# Side-chain swaps in a minibinder against a bacterial VOC domain-containing protein

The target is a bacterial VOC domain-containing protein.

Target sequence: MKIHHIGYVVKNIDKYKQNLIIKKSIKKVYDKIQKAELELIQADNILIELIEPQDKSAFTYNFLKNGGGYHHLCYEVNSLDEAFDIIKKNRMIKVLEPMYAVLLDAYVVFAYNRNKEMTEFVICQKK

Starting binder sequence: MDLRELIEFLRKLGFSSAEIFVILDALFYNPEVPKNYSVDQWVEYFSERGFDADKVRKLAKKVLS

The predicted pose of the binder on its target:
Amino acid sequence: MKIHHIGYVVKNIDKYKQNLIIKKSIKKVYDKIQKAELELIQADNILIELIEPQDKSAFTYNFLKNGGGYHHLCYEVNSLDEAFDIIKKNRMIKVLEPMYAVLLDAYVVFAYNRNKEMTEFVICQKK
Amino acid sequence: MDLRELIEFLRKLGFSSAEIFVILDALFYNPEVPKNYSVDQWVEYFSERGFDADKVRKLAKKVLS
């Protein structure tokens, strides 16, 4: 099981990036389900998803107002069933049914652990 | 009420998965909501975010009981 990216919630993506050493920007989109601007960047060998909530009903609005920053790890899985098995084995609690993540062009699942820490799974079917 | 029971209750009330994410974000990261808000203040807070007032009232009564 491989880590895909680190999710990081910021007030303003462009301002936050000014002090980062970024190899390249891969993709930037508005996700209307999450109500956030999202940018996937590569910092050397790590992908970072920068998350900028745009609305008081965004998924991470209150997280940002409480300081923002590190929000989640996203793990690559080969199937939805693999994600659910990992969630069950680790005693996590599924929050969302699979949703299409525009940034990743893939379906994702979100789960909380007992410490209110978010984990994301991206479904990466191998061809 | 633990997190699993809360999520099950939210689904029973008919909140969508996206709505559940927003509710949990508020409860986890805006301490005024679970700590200091009355039922009417819950309804006002979530109604401003597009939530159904009757469902929110039932949720607030359960959580604050």
């Amino acid at each position: 099981m491989k880590i895909h990216h680190i999710g990081y919630v910021v007030k303003n993506i462009d301002k936050y990036k000014q002090n980062l050493i970024i190899k390249k920007s891969i993709k930037k989109v508005y996700d209307k389900i999450q109500k956030a601007e999202l940018e996937l960047i590569q910092a050397d060998n790590i992908l970072i998803e920068l998350i900028e909530p745009q609305d008081k009903s965004a998924f991470t609005y209150n997280f940002l107002k409480n300081g923002g920053g590190y929000h989640h790890l996203c793990y690559e899985v080969n199937s939805l069933d693999e994600a659910f098995d990992i969630i069950k084995k680790n005693r996590m609690i599924k929050v969302l049914e699979p949703m299409y993540a525009v940034l990743l062009d893939a379906y994702v699942v979100f789960a909380y652990n007992r410490n209110k820490e978010m984990t994301e799974f991206v479904i990466c079917q191998k061809k | 009420m633990d997190l699993r029971e809360l999520i099950e209750f939210l689904r029973k009330l008919g909140f969508s998965s996206a709505e559940i994410f927003v509710i949990l974000d508020a409860l986890f990261y805006n301490p005024e909501v679970p700590k200091n808000y009355s039922v009417d203040q819950w309804v006002e807070y979530f109604s401003e975010r597009g939530f159904d007032a009757d469902k929110v009232r039932k949720l607030a009564k359960k959580v604050l009981s």

The structures and binding effects described here, however plausible, are computed rather than measured.

## Binder helices 2 and 4

The first round makes S17→E + L24→Y in binder helix 2, and the predicted interaction loses much of its strength against the parent, the best design so far. In the parent, S17 packs against target L96 and hydrogen-bonds to the E97 backbone, while binder L24 lies against target V95 and Y112. The variant cannot be placed reliably, and either larger side chain could be responsible.

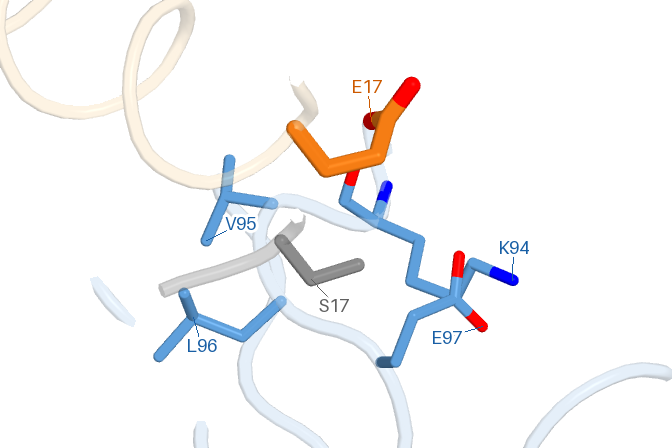
S17→E beside target L96 and E97, with the old side chain gray, the new one orange and target residues blue. Each close-up shows one of several predicted models, with close polar atoms joined by dashes; the text follows the consensus of the predictions, so the two can differ.

For E48→M + R49→F, in helix 4, the modelled interface is likely far worse than the parent's. Binder E48 forms a salt bridge with target K56, and binder R49 hydrogen-bonds to that lysine's backbone. The hydrophobic replacements can reproduce neither bond, which may explain why no convincing arrangement emerges.

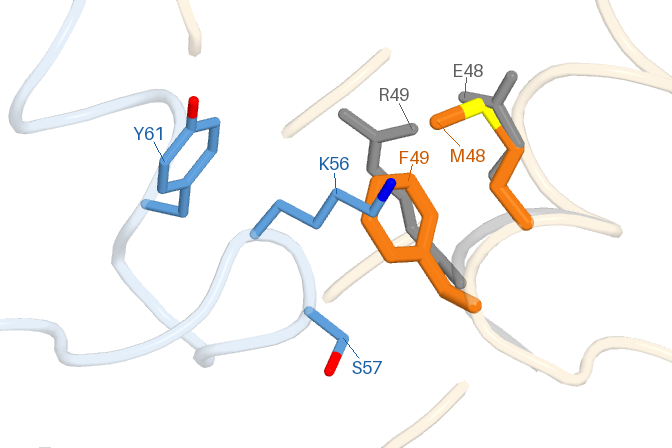
E48→M + R49→F, laid onto the parent's pose, near target K56 and S57.

Following D25→N + R49→N, the complex shows severely impaired predicted binding, and its geometry becomes uncertain. Binder D25, in helix 2, hydrogen-bonds to the target's N62 side chain and to the backbone of N62 and F63. Asparagine trades a charged acceptor for a neutral amide that may suit this site poorly, although the simultaneous loss of R49 prevents a firm attribution.

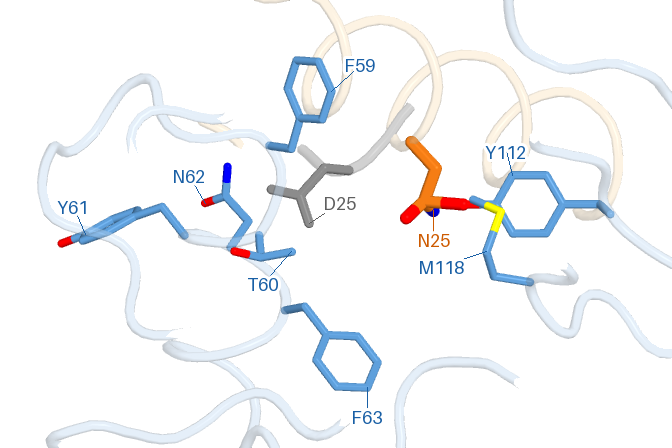
D25→N among target F59, T60, N62 and F63.

## Around target F59 and V95

The L3→I + F21→Y variant is predicted to interact far more weakly than the parent. In helix 1, binder residue 3 keeps target I93 but exchanges Y112 for K116, which binder F28 no longer reaches. Tyrosine 21 meets the same target residues as phenylalanine: F59, V95, F110 and M118. Burying a hydroxyl among these nonpolar groups may be costly, but the round does not isolate that swap.

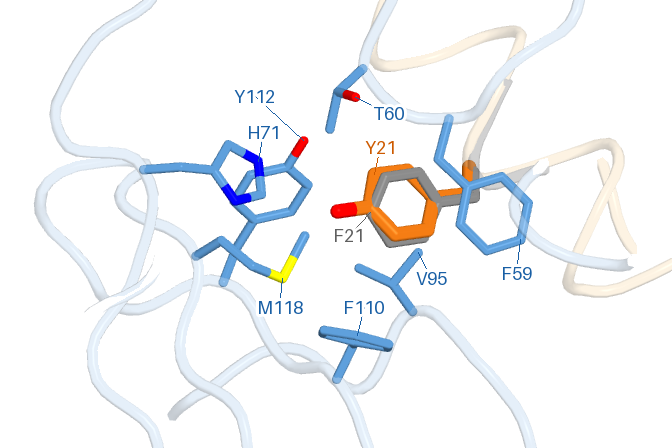
F21→Y among target F59, V95, F110 and M118.

With L24→W alone, the computed interface is likely much poorer than the parent's, and the binder finds no dependable position. The space that leucine occupies against target V95 and Y112 is probably too small for an indole ring.

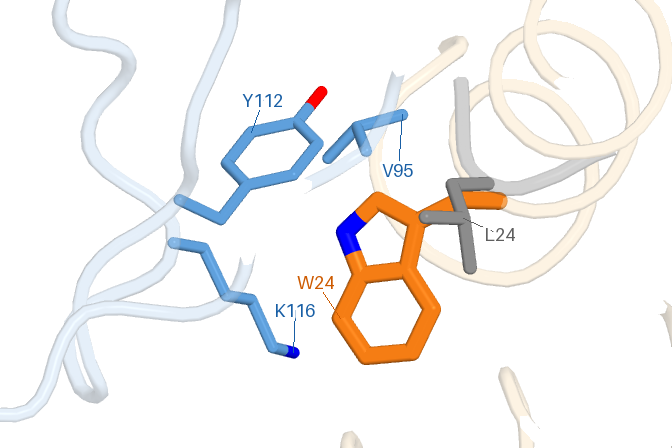
L24→W, laid onto the parent's pose, near target V95, Y112 and K116.

After V22→I in helix 2, predicted binding falls sharply. Valine touches both S57 and F59 in a target loop, whereas isoleucine retains only F59. That one extra carbon costs a contact suggests a close fit.

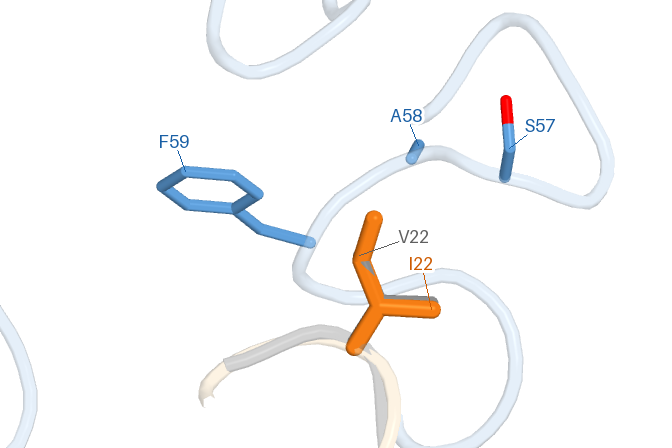
V22→I beside target S57, A58 and F59.

The modelled interaction of the A18→I variant loses strength against the parent. Alanine, early in helix 2, touches target F59, and isoleucine also reaches I33. The added contact does not explain the decline, though crowding might.

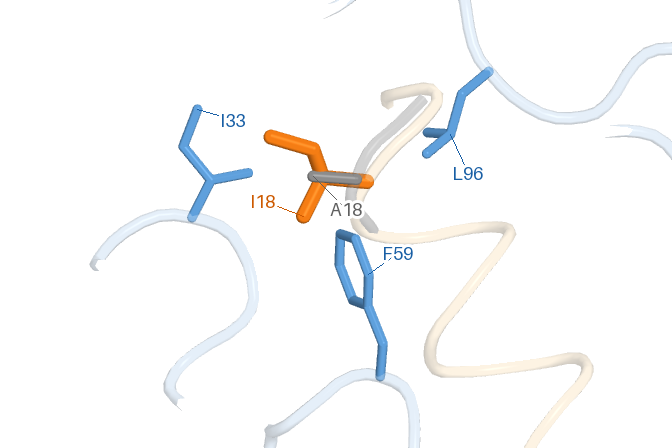
A18→I near target I33, F59 and L96.

For A18→F, the predicted interface is likely far worse than the parent's. The ring extends beyond target F59 to I33, L96 and M99. Since the penalty grows from isoleucine to phenylalanine, bulk here plausibly keeps the helix from seating, however many neighbours it touches.

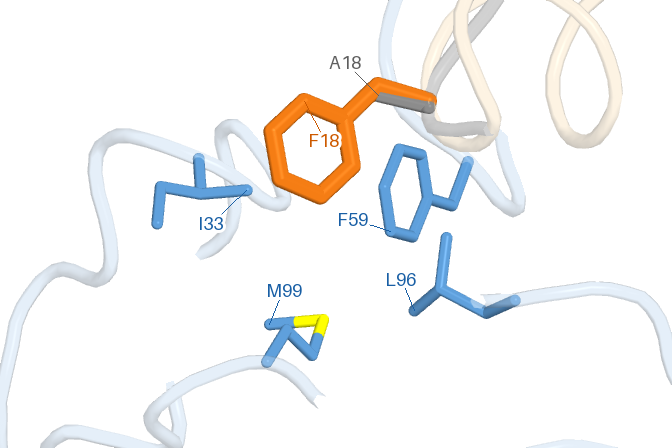
A18→F among target I33, F59, L96 and M99.

## The flanks at target I93, N62 and Y112

Following I7→F in helix 1, the complex shows greatly impaired predicted binding. Phenylalanine keeps the contact with target I93 and adds K94, but binder L3, V22 and L24 lose target Y112, S57 and V95, respectively. These scattered losses suggest that the ring disturbs the fit of both helices.

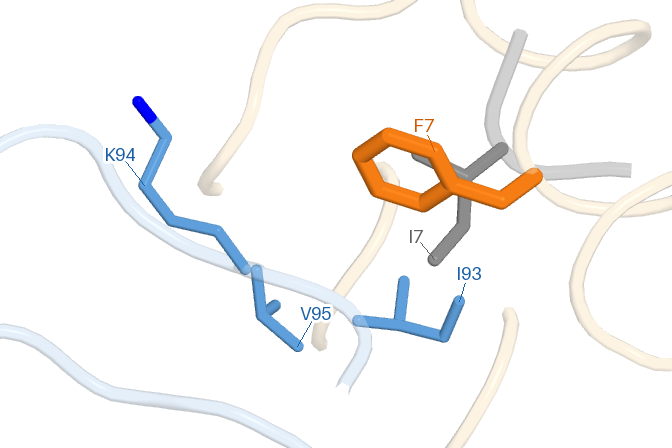
I7→F beside target I93, K94 and V95.

The N30→L variant is expected to bind far more weakly than the parent. Binder N30, in the loop after helix 2, rests against target N62, and with leucine no trustworthy complex is obtained. A polar residue may suit this neighbour or the loop's shape, but the contact alone does not explain so large an effect.

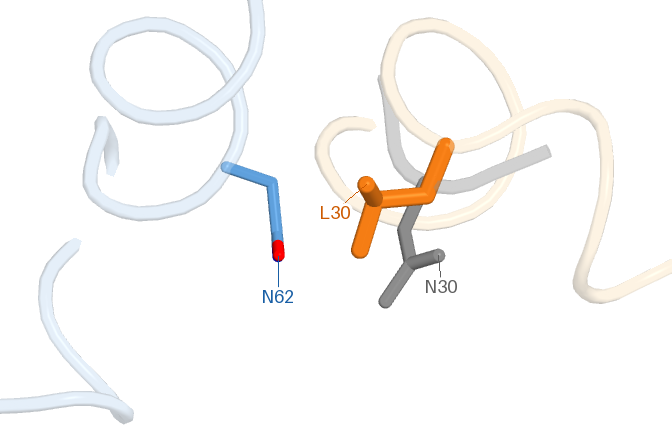
N30→L next to target N62.

With L24→F, the modelled interface is likely much worse than the parent's. The ring keeps target Y112 but loses V95, while binder R4 parts from target I93 and binder F28 from target K116. Together with the tyrosine and tryptophan variants, this points to too little room for an aromatic residue at position 24.

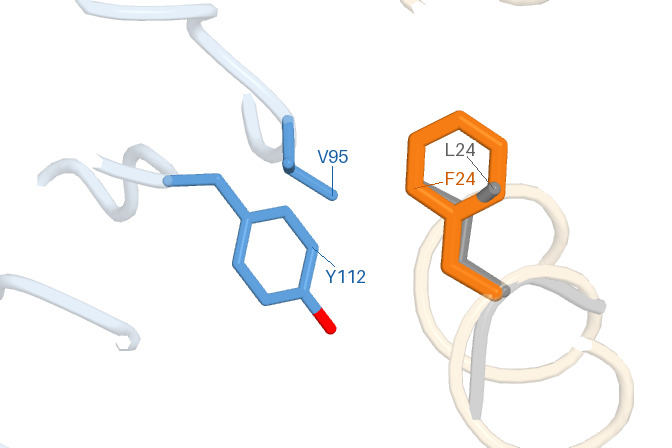
L24→F beside target V95 and Y112.

## Helix 4 and target K56

After R4→F + R49→L, predicted binding is impaired. In helix 1, arginine 4 packs against target I93, which phenylalanine only grazes. Leucine 49 preserves packing with target K56 and S57 but cannot make the backbone hydrogen bond, and the salt bridge from binder E48 also disappears. Either swap may contribute.

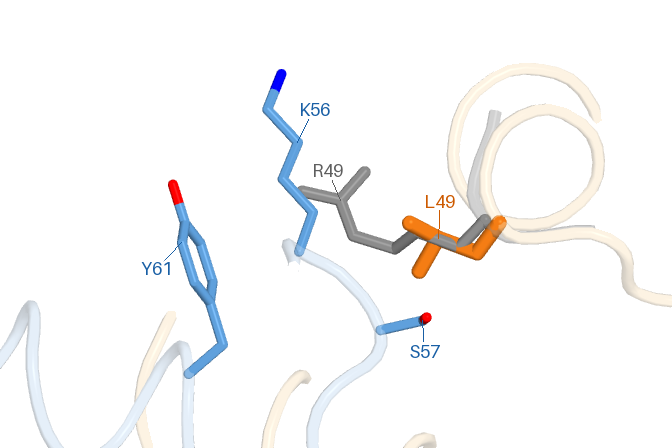
R49→L near target K56, S57 and Y61.

The computed interaction of the E48→N variant is weaker than the parent's. The salt bridge to target K56 gives way to a backbone hydrogen bond with the same residue. Because this swap stands alone, it suggests that the charge pairing is worth more than the neutral bond.

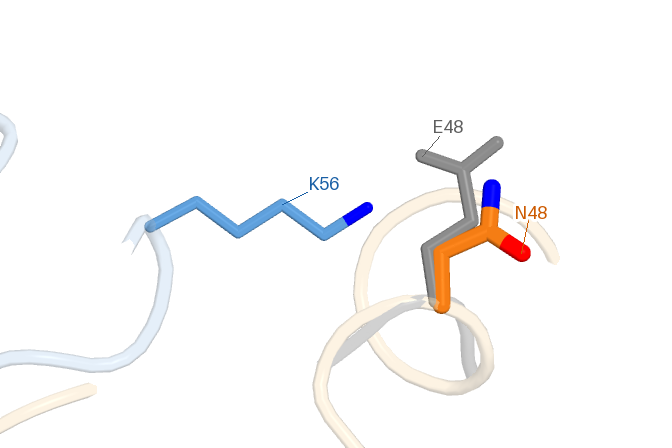
E48→N beside target K56.

For F28→E + R49→E, the predicted interface is likely far poorer than the parent's, with no reliable placement of the binder. Glutamates might seem to complement target K116 and K56. However, the swaps remove both the helix 2 ring that packs against target Y112 and K116 and the hydrogen-bond donor to the K56 backbone, and opposite charge apparently does not compensate.

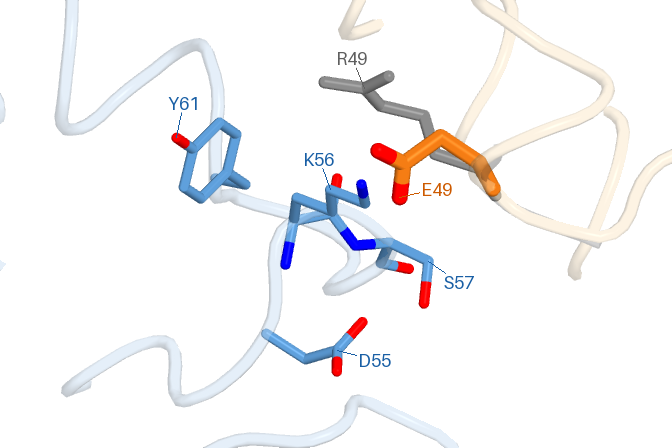
R49→E, laid onto the parent's pose, near target D55, K56 and S57.

## Helix 2 along target F110, Y112 and K116

Following F21→L + L24→V, the complex shows improved predicted binding, and this variant becomes the parent. Leucine 21 keeps target F59, V95 and F110, gives up M118, and gains M99 and Y112. Valine 24 keeps target Y112 but not V95. Elsewhere, binder I7 gains target Y112 and binder S17 gains target M99, while binder A18 leaves target F59. The smaller side chains may let the helix settle more comfortably, though neither can be credited separately.

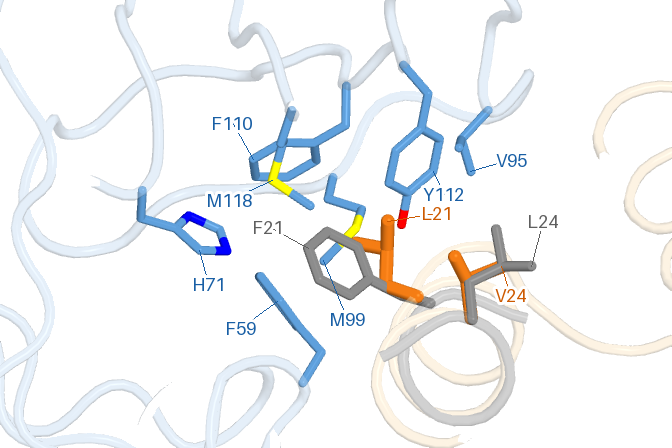
F21→L + L24→V among target F59, V95, M99, F110 and Y112.

The F28→Y variant roughly keeps the predicted strength of the new parent and is not carried forward. Tyrosine retains target K116 but loses Y112, suggesting that the contact between the rings is dispensable.

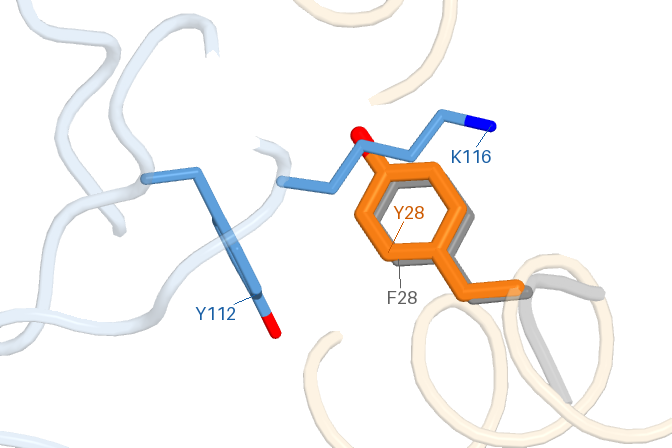
F28→Y beside target Y112 and K116.

With L3→P + L21→Y, the modelled interface is likely far worse than the parent's, and the binder shifts. Proline, which may disturb helix 1, keeps target I93 but loses Y112. Tyrosine trades target M99, F110 and Y112 for L96 and M118. Binder I7, S17 and V22 also lose contacts, and gains such as a salt bridge from binder R11 to target E97 do not offset the damage. Tyrosine again appears ill suited to position 21, though again alongside a swap at position 3.

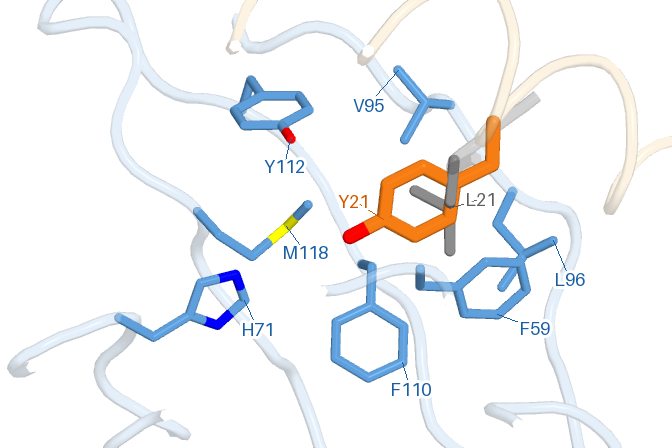
L21→Y among target F59, V95, L96 and M118.

After F28→L, predicted binding improves, and the swap is kept. Leucine holds target K116 and releases Y112, while binder L3 gains target K116 and binder I7 gains target I93. Tyrosine also released Y112 without benefit, so the gain may come from a smaller side chain letting helix 1 pack more closely.

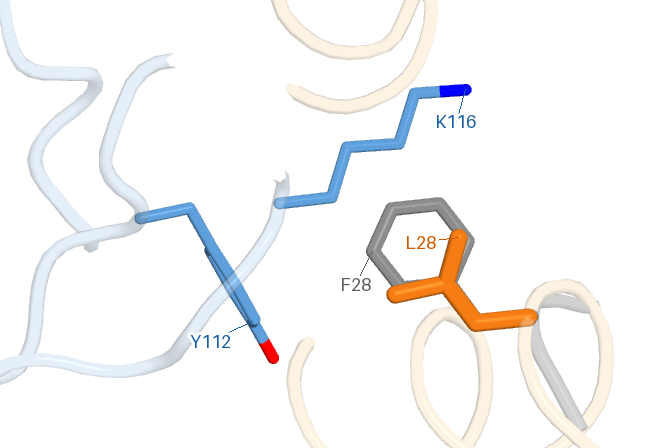
F28→L beside target Y112 and K116.

## The interface as a whole

The best design carries F21→L + L24→V + F28→L and is predicted to bind far better than the starting one.

Final binder sequence: MDLRELIEFLRKLGFSSAEILVIVDALLYNPEVPKNYSVDQWVEYFSERGFDADKVRKLAKKVLS

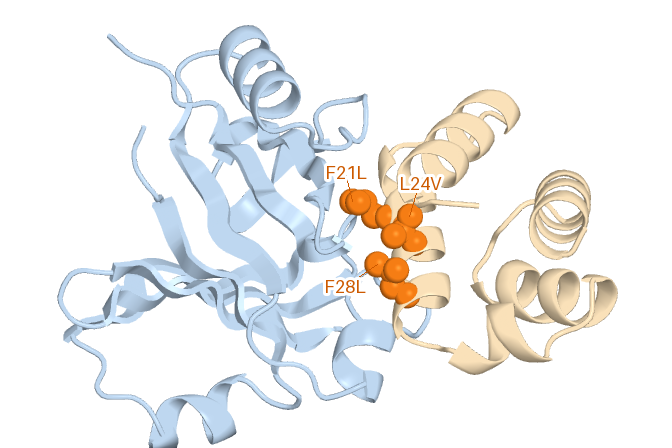
The final complex, with the target pale blue, the binder pale orange and the side chains that differ from the start as orange spheres.

The predictions favor modest aliphatic side chains along binder helix 2: L21 against target F59, V95, M99, F110 and Y112, V24 against target Y112, and L28 against target K116. They also favor keeping binder A18 small, V22 against target S57 and F59, and I7 against target I93.

Around this hydrophobic centre, they favor retaining binder D25 for its hydrogen bonds to target N62 and F63, binder N30 in the adjoining loop, and binder E48 and R49 at target K56, although the evidence for D25 and R49 comes only from paired swaps. They disfavor added bulk at binder positions 7, 18, 22 and 24, loss of the polar bonds to target K56 and, less certainly, tyrosine at binder position 21.